The binder covers a broad surface of ubiquitin-fold modifier-conjugating enzyme 1, where largely nonpolar helical faces lie beside an aromatic strand and loops bearing polar and acidic side chains. It is a minibinder of 65 residues and meets this surface with two helices. All structures and outcomes here are computed: each effect is judged from a predicted interface, and nothing has been measured in a laboratory.

Target sequence: MASNTEAGKETGEAGSEAGKTTSTGTGGFDENTKKTVQKIPLLKTRAGPRDGEKWNERLKEEYQALIQYVKINKENDNDWFRIKSNKTGTRWEGKCWYYHENLKYEFDLCFDMPVTYPATAPEIRIPELDGKTVKMYHGGKICLTVHFNPLWSKNVPRFGVAHALALGLGPWLAAEVPDLVSRGVVVAT

Starting binder sequence: NRRRIIRIIRSQIRQLRSMIDNLAYYAAQSDGDDAAEIQELLDRLIDRYDDAKAALAEAEAEERQ

Backbone model:
Amino acid sequence: MASNTEAGKETGEAGSEAGKTTSTGTGGFDENTKKTVQKIPLLKTRAGPRDGEKWNERLKEEYQALIQYVKINKENDNDWFRIKSNKTGTRWEGKCWYYHENLKYEFDLCFDMPVTYPATAPEIRIPELDGKTVKMYHGGKICLTVHFNPLWSKNVPRFGVAHALALGLGPWLAAEVPDLVSRGVVVAT
Amino acid sequence: NRRRIIRIIRSQIRQLRSMIDNLAYYAAQSDGDDAAEIQELLDRLIDRYDDAKAALAEAEAEERQ
């Protein structure tokens, strides 16, 4: 049901770049919120790192989505990550930022593309946080499968790296960094 | 410096609003137990957003004094 999937994307409303809203959440989006739709392009090609030319097609789609997402973020003054891959698209590395209590926190992130990608979501790691939170597996692999797994599974192959960042990593940072700060285990930049 | 504090809080609000909007947009396509797990995370992000909004209002009021 491809048309049904496309219709679902249009139920959301873009957020405001100013802090003028009185509430947010499922029923709290205000009308002053711009229609700045953070629409990350959906991907089409179902291919993983071992699928030859189809993987090259998929990688092109991945970078197109990332470029668009970064552009949207910069236009909304919310430039919170940098990421790039090696030539073969099998190793990804970058940085991300989160603001908490008047300070900016920076983290290195990385992942290897799973052999079964895109059926398996990227398993993002923040090595410097390894062992510092229960919301993380060995090697600094952040726990994205609890909140992100249903979204990823329903959207294979349409979700890519940009979606894992926007819907997985971002929310993880917002949920976990405040606790890490209160426990004194992270340092602001 | 009060102006720097206000800028940082505004950056936090923008970041949280973007995360909430994105997650809510895609989560609306979820149902059952999957939706409940996503909603729990959304509730936490909304709490942080509301806290940041309150902090901004306080900081802006102090700046005007």

Each variant carries one substitution in the binder and is compared with the parent, meaning the best design up to that point.

Here is the call for p.Ser18Gln: predicted binding is up. On the binder's first helix, serine only grazes target Asn78, while glutamine also reaches target Thr36 and Asn73. The longer amide may suit this polar patch, but its contacts are faint and the binder moves, so they explain the gain only in part. This variant becomes the parent.

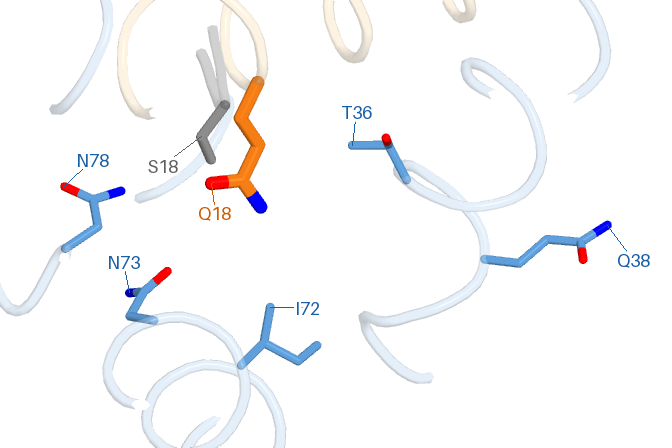
The p.Ser18Gln site, with the old side chain in gray, the new one in orange, and target residues including Thr36, Asn73 and Asn78 in blue. Only one of the repeated predictions is pictured each time, with dashes for its possible hydrogen bonds; the text counts only contacts that most of the models share.

Under p.Arg44Trp, the predicted affinity moves sharply downward. On the second helix, arginine forms a salt bridge with target Glu176 and a hydrogen bond to the backbone of Ala175. Tryptophan rests against target Ala174 and Ala175 with neither interaction, and binder Arg48 loses its own hydrogen bonds to the target backbone as the binder resettles. Nonpolar bulk apparently cannot replace this polar network.

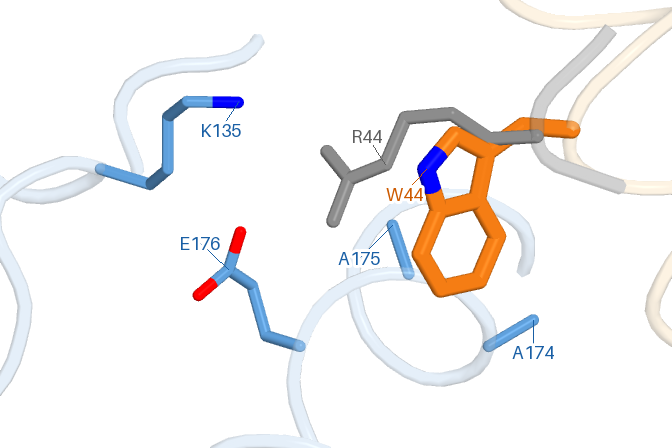
The p.Arg44Trp site with target Lys135, Ala174, Ala175 and Glu176.

In silico, p.Tyr26Leu should greatly lower affinity for the target. The first-helix tyrosine lies against target Leu151, Phe159 and Leu167. Leucine keeps Leu151 and picks up target His147 in an altered pose, but no longer reaches Phe159 or Leu167. This hydrophobic patch probably needs the length and broad face of the ring.

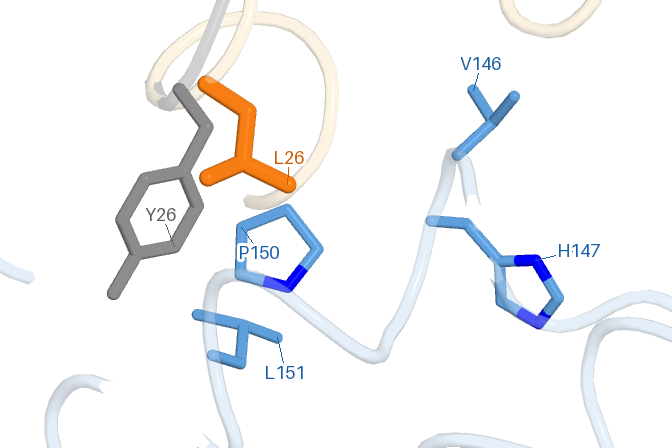
The p.Tyr26Leu site with target His147, Pro150 and Leu151, the old binder overlaid on the new pose.

p.Asp34Leu: a better binder, by prediction. Aspartate, early in the second helix, touches only target Pro150, whereas leucine spans His147, Pro150 and Leu151. Replacing a charge with hydrocarbon against this mostly nonpolar surface is the likely benefit, although contacts along the first helix also rearrange. The parent now carries Leu34 along with Gln18.

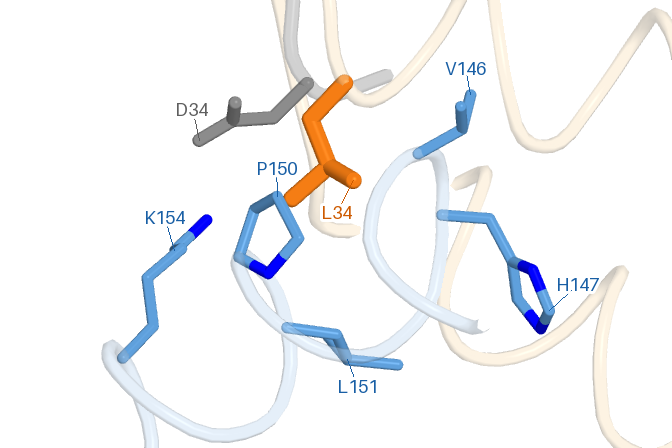
The p.Asp34Leu site with target His147, Pro150, Leu151 and Lys154.

The call for p.Leu45Val is that predicted binding is flat. Leucine on the second helix sits against target Pro171 and Ala174, and the shorter valine has no lasting contact with the target. The binder adjusts, gaining hydrogen bonds from its Ser11 and Gln12, which may offset the lost packing. The parent keeps leucine.

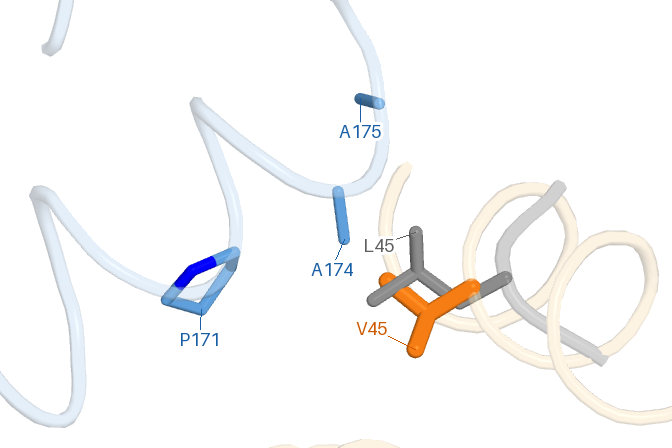
The p.Leu45Val site with target Pro171, Ala174 and Ala175.

Under p.Ile5Val, the modelled affinity does not appreciably move. Either side chain, near the start of the first helix, touches target Asn102. The extra carbon of isoleucine seems to matter little at this edge of the interface, and the parent is unchanged.

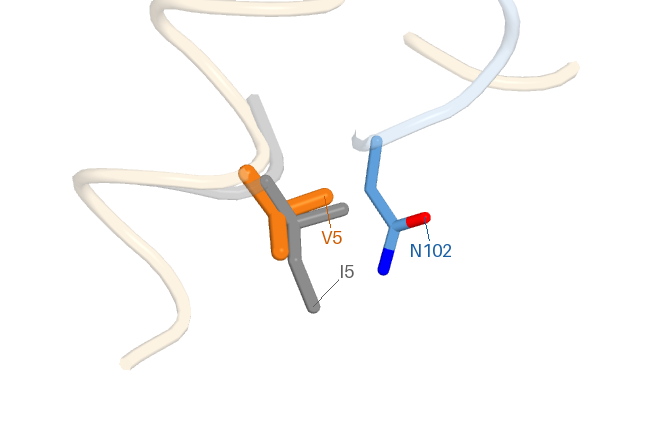
The p.Ile5Val site with target Asn102.

In silico, p.Arg14Thr should lower affinity. This first-helix arginine forms a salt bridge with target Asp77 and hydrogen bonds to its backbone. Threonine, short and uncharged, merely touches the flanking Asn76 and Asn78, and binder Gln18 loses its hydrogen bond to target Tyr69 as the pose changes. Losing the charge pairing with this loop is the most plausible cause.

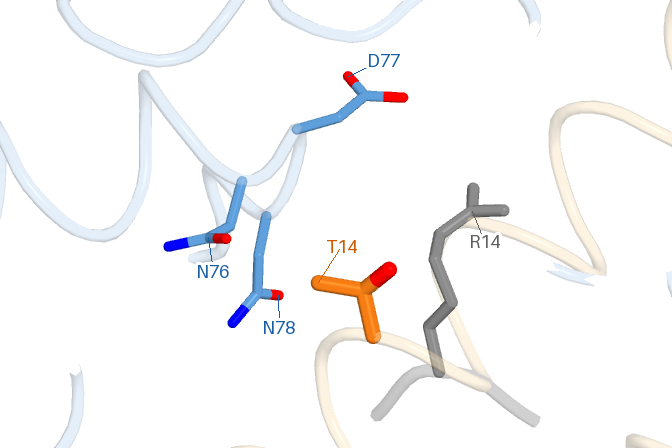
The p.Arg14Thr site with target Asn76, Asp77 and Asn78.

p.Leu41Thr: no real change in predicted binding. Leucine on the second helix leans on target His147, and threonine keeps that contact while adding a hydrogen bond. Binder Leu34 loses touch with the same histidine as binder Glu37 and Ile38 gain it. The exchanges appear to balance, and the substitution is not carried forward.

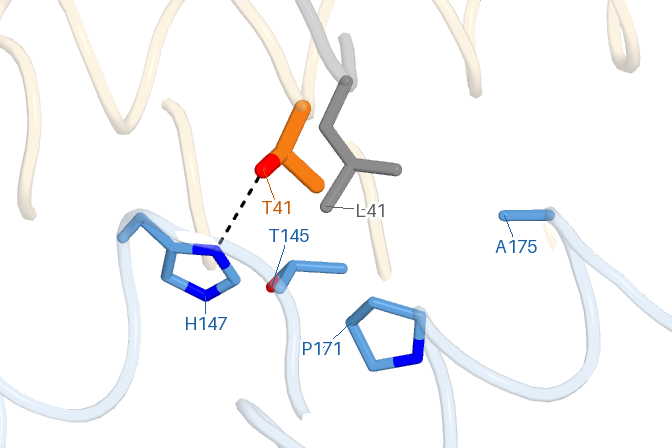
The p.Leu41Thr site with target Thr145, His147, Pro171 and Ala175.

For p.Asn22Leu, the call is that computed binding is flat. The first-helix asparagine touches target Val37 and hydrogen bonds to its backbone. Leucine gives that up for target Ala166 and Leu167, with some repositioning of the binder. Hydrophobic packing may roughly repay the lost bond, and asparagine stays.

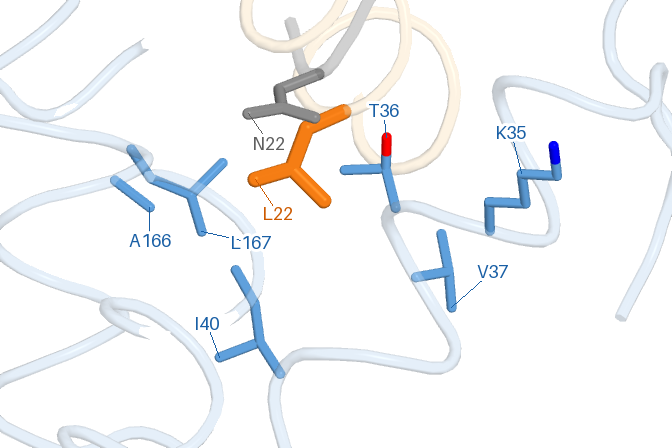
The p.Asn22Leu site with target Val37, Ala166 and Leu167.

Under p.Ile20Leu, the expected affinity holds about level. Neither isomer at this first-helix position stays in contact with the target, which fits the neutral result. The pose and some contacts earlier in the helix do change, but without evident benefit, so the parent stands.

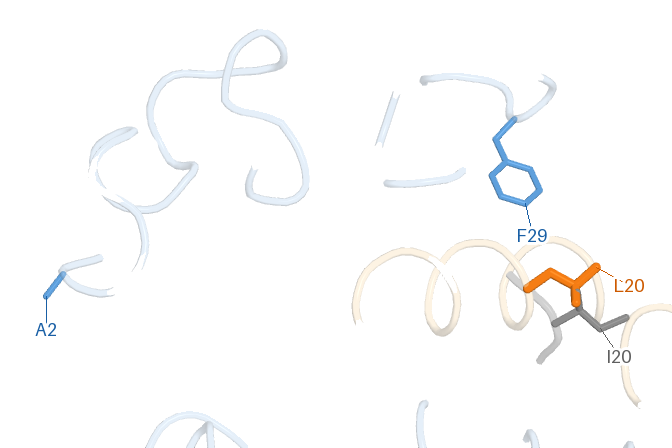
The p.Ile20Leu site with target Ala2 and Phe29.

In silico, p.Gln15Asn should not materially alter affinity. From the first helix, glutamine hydrogen bonds to the backbone of target Trp97 and lies against Tyr98. The shorter asparagine bonds to target Asn78 instead. An amide seems able to find a partner at either length, and glutamine is retained.

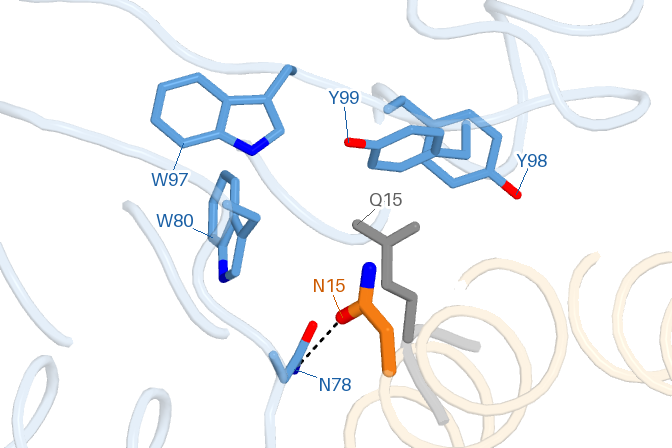
The p.Gln15Asn site with target Asn78, Trp97 and Tyr98.

p.Asn22Ile: a worse binder in the prediction. Like leucine at this position, isoleucine forfeits the hydrogen bond to target Val37, but it meets only Leu167 and misses Ala166. Binder Met19, Asp21 and Tyr25 also lose contacts. Since leucine is tolerated, the cost probably comes from shape, with branching close to the backbone making a poorer fit.

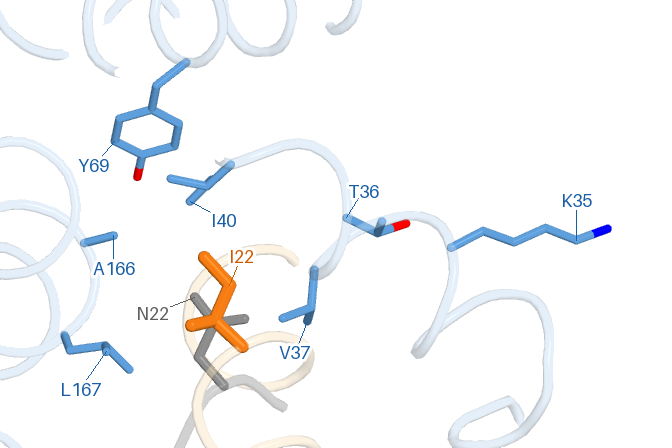
The p.Asn22Ile site with target Val37, Tyr69, Ala166 and Leu167.

Here is the call for p.Gln12Asn: modelled binding is up. Glutamine on the first helix rests on target Tyr99 and hydrogen bonds to the backbone of Glu101. Asparagine keeps the packing but bonds to target Tyr98 and the backbone of Tyr99, and binder Gln15 now touches Tyr99 as well. The shorter amide seems better spaced for this strand. Asn12 joins Gln18 and Leu34 in the parent.

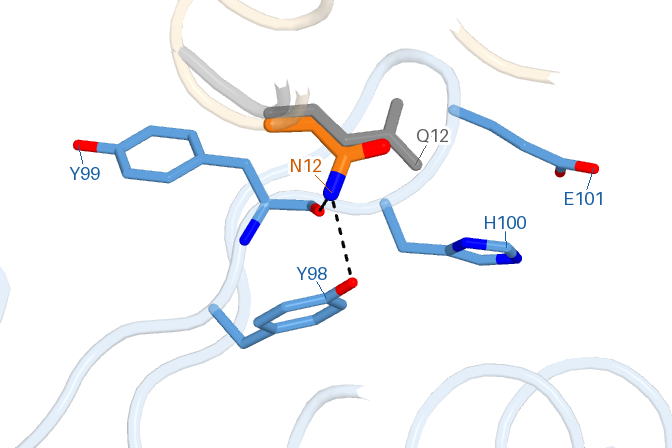
The p.Gln12Asn site with target Tyr98, Tyr99 and Glu101.

Under p.Glu37Lys, the predicted affinity stays about where it is. Both side chains reach from the second helix to target Val146, and neither forms a salt bridge with the target. The sign of the charge therefore seems unimportant here, and glutamate remains.

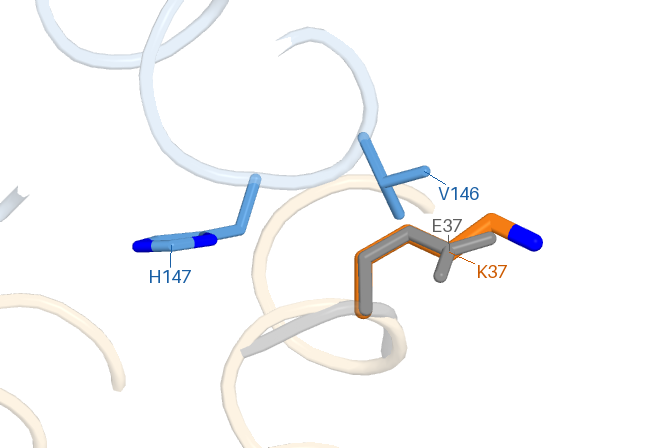
The p.Glu37Lys site with target Val146 and His147.

In silico, p.Arg48Trp should lower affinity by a wide margin. This second-helix arginine hydrogen bonds to the backbones of target Ala174 and Ala175, lies against Pro178 and pairs with Asp179. Tryptophan loses all of these and ends up at target Val70 and Lys71, with the binder displaced. The bulky ring may simply not fit the original site.

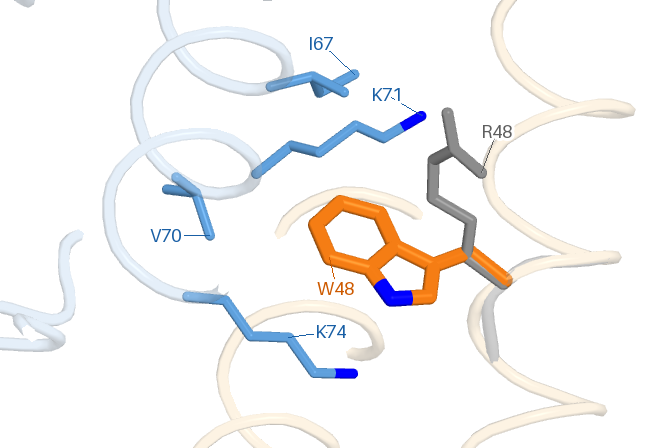
The p.Arg48Trp site with target Ile67, Val70, Lys71 and Lys74, the old binder overlaid on the new pose.

p.Ile8Tyr: essentially no change in expected binding. Isoleucine on the first helix covers target Tyr99, Asn102 and Leu103, and tyrosine keeps these while extending to Lys104. There appears to be room for a ring but no net reward for it, so the parent retains isoleucine.

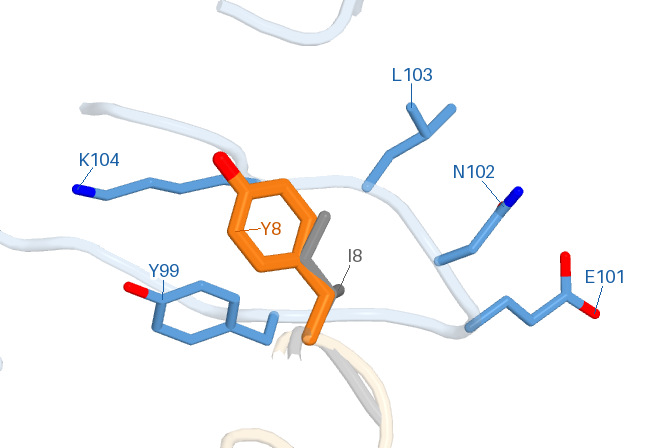
The p.Ile8Tyr site with target Tyr99, Asn102, Leu103 and Lys104.

The call for p.Arg48His is that predicted binding is flat. Histidine keeps the contact with target Pro178 but lacks arginine's hydrogen bonds and salt bridge. Those polar interactions thus look dispensable, which suggests that the tryptophan penalty arises from bulk or from leaving Pro178. Arginine stays in the parent.

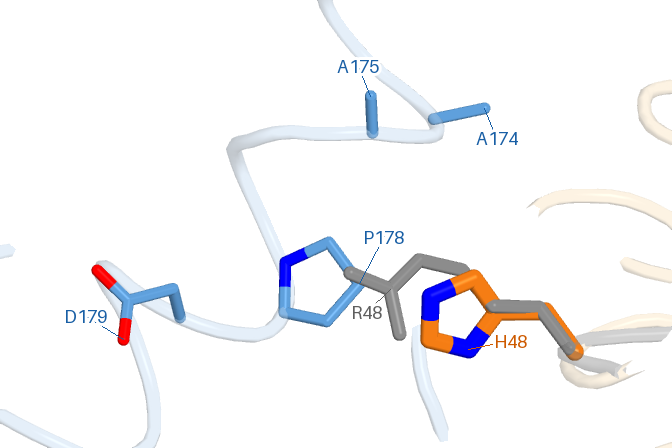
The p.Arg48His site with target Ala174, Ala175, Pro178 and Asp179.

Under p.Met19Leu, the computed affinity is about unchanged. Methionine on the first helix lies across target Gly170, Pro171 and Ala174, and leucine retains all but Ala174. Either nonpolar side chain seems adequate for covering these small residues, and the substitution is not adopted.

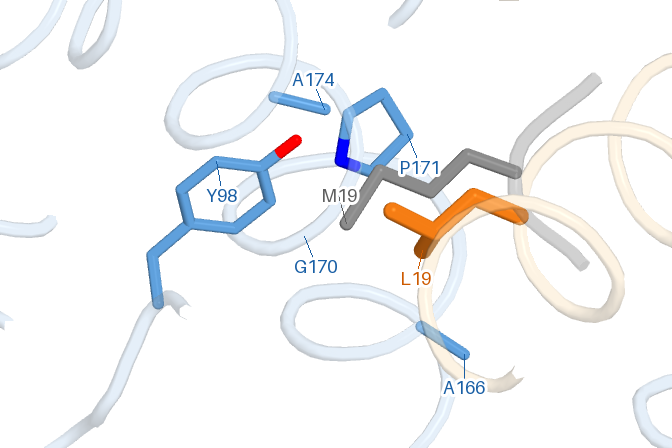
The p.Met19Leu site with target Gly170, Pro171 and Ala174.

The best design overall is p.Gln12Asn/p.Ser18Gln/p.Asp34Leu. It is predicted to bind far better than the starting design, and its interface is modelled with confidence.

Final binder sequence: NRRRIIRIIRSNIRQLRQMIDNLAYYAAQSDGDLAAEIQELLDRLIDRYDDAKAALAEAEAEERQ

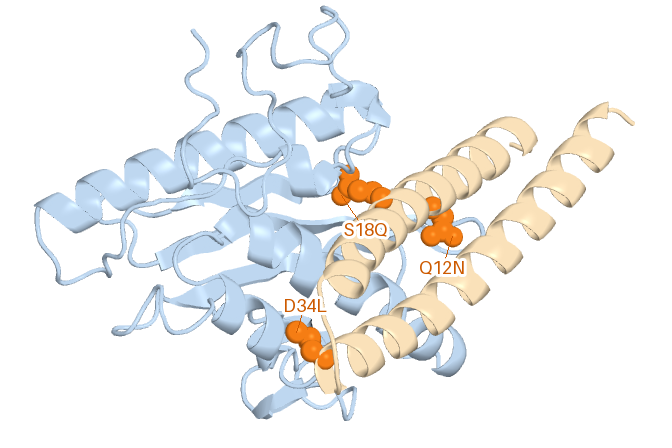
The whole final complex, with the target in pale blue, the binder in pale orange and the side chains that differ from the start as orange spheres.

The predictions favor a binder that combines hydrophobic coverage with well-placed polar groups. Binder position 26 is best served by a large aromatic such as tyrosine against target Leu151, Phe159 and Leu167, and position 34 by leucine in place of an acid beside target Pro150. Arginines at binder positions 14 and 44 are worth keeping for their pairing with target Asp77 and Glu176. Amide length also counts, with asparagine preferred at binder position 12, facing target Tyr98 and Tyr99. Glutamine is favored over serine at position 18, where in the final complex it hydrogen bonds to target Tyr69 and Asn73.

Binder positions 5, 8, 15, 19, 20, 37, 41 and 45 each tolerate the one alternative tried, as position 22 tolerates leucine and position 48 histidine, though these changes are untested in combination. The predictions argue against tryptophan at 44 or 48, leucine at 26, threonine at 14 and isoleucine at 22. On this surface, they favor added hydrophobicity only where the side chain fits a nonpolar patch and leaves the arginines at 14 and 44 and the ring at 26 in place.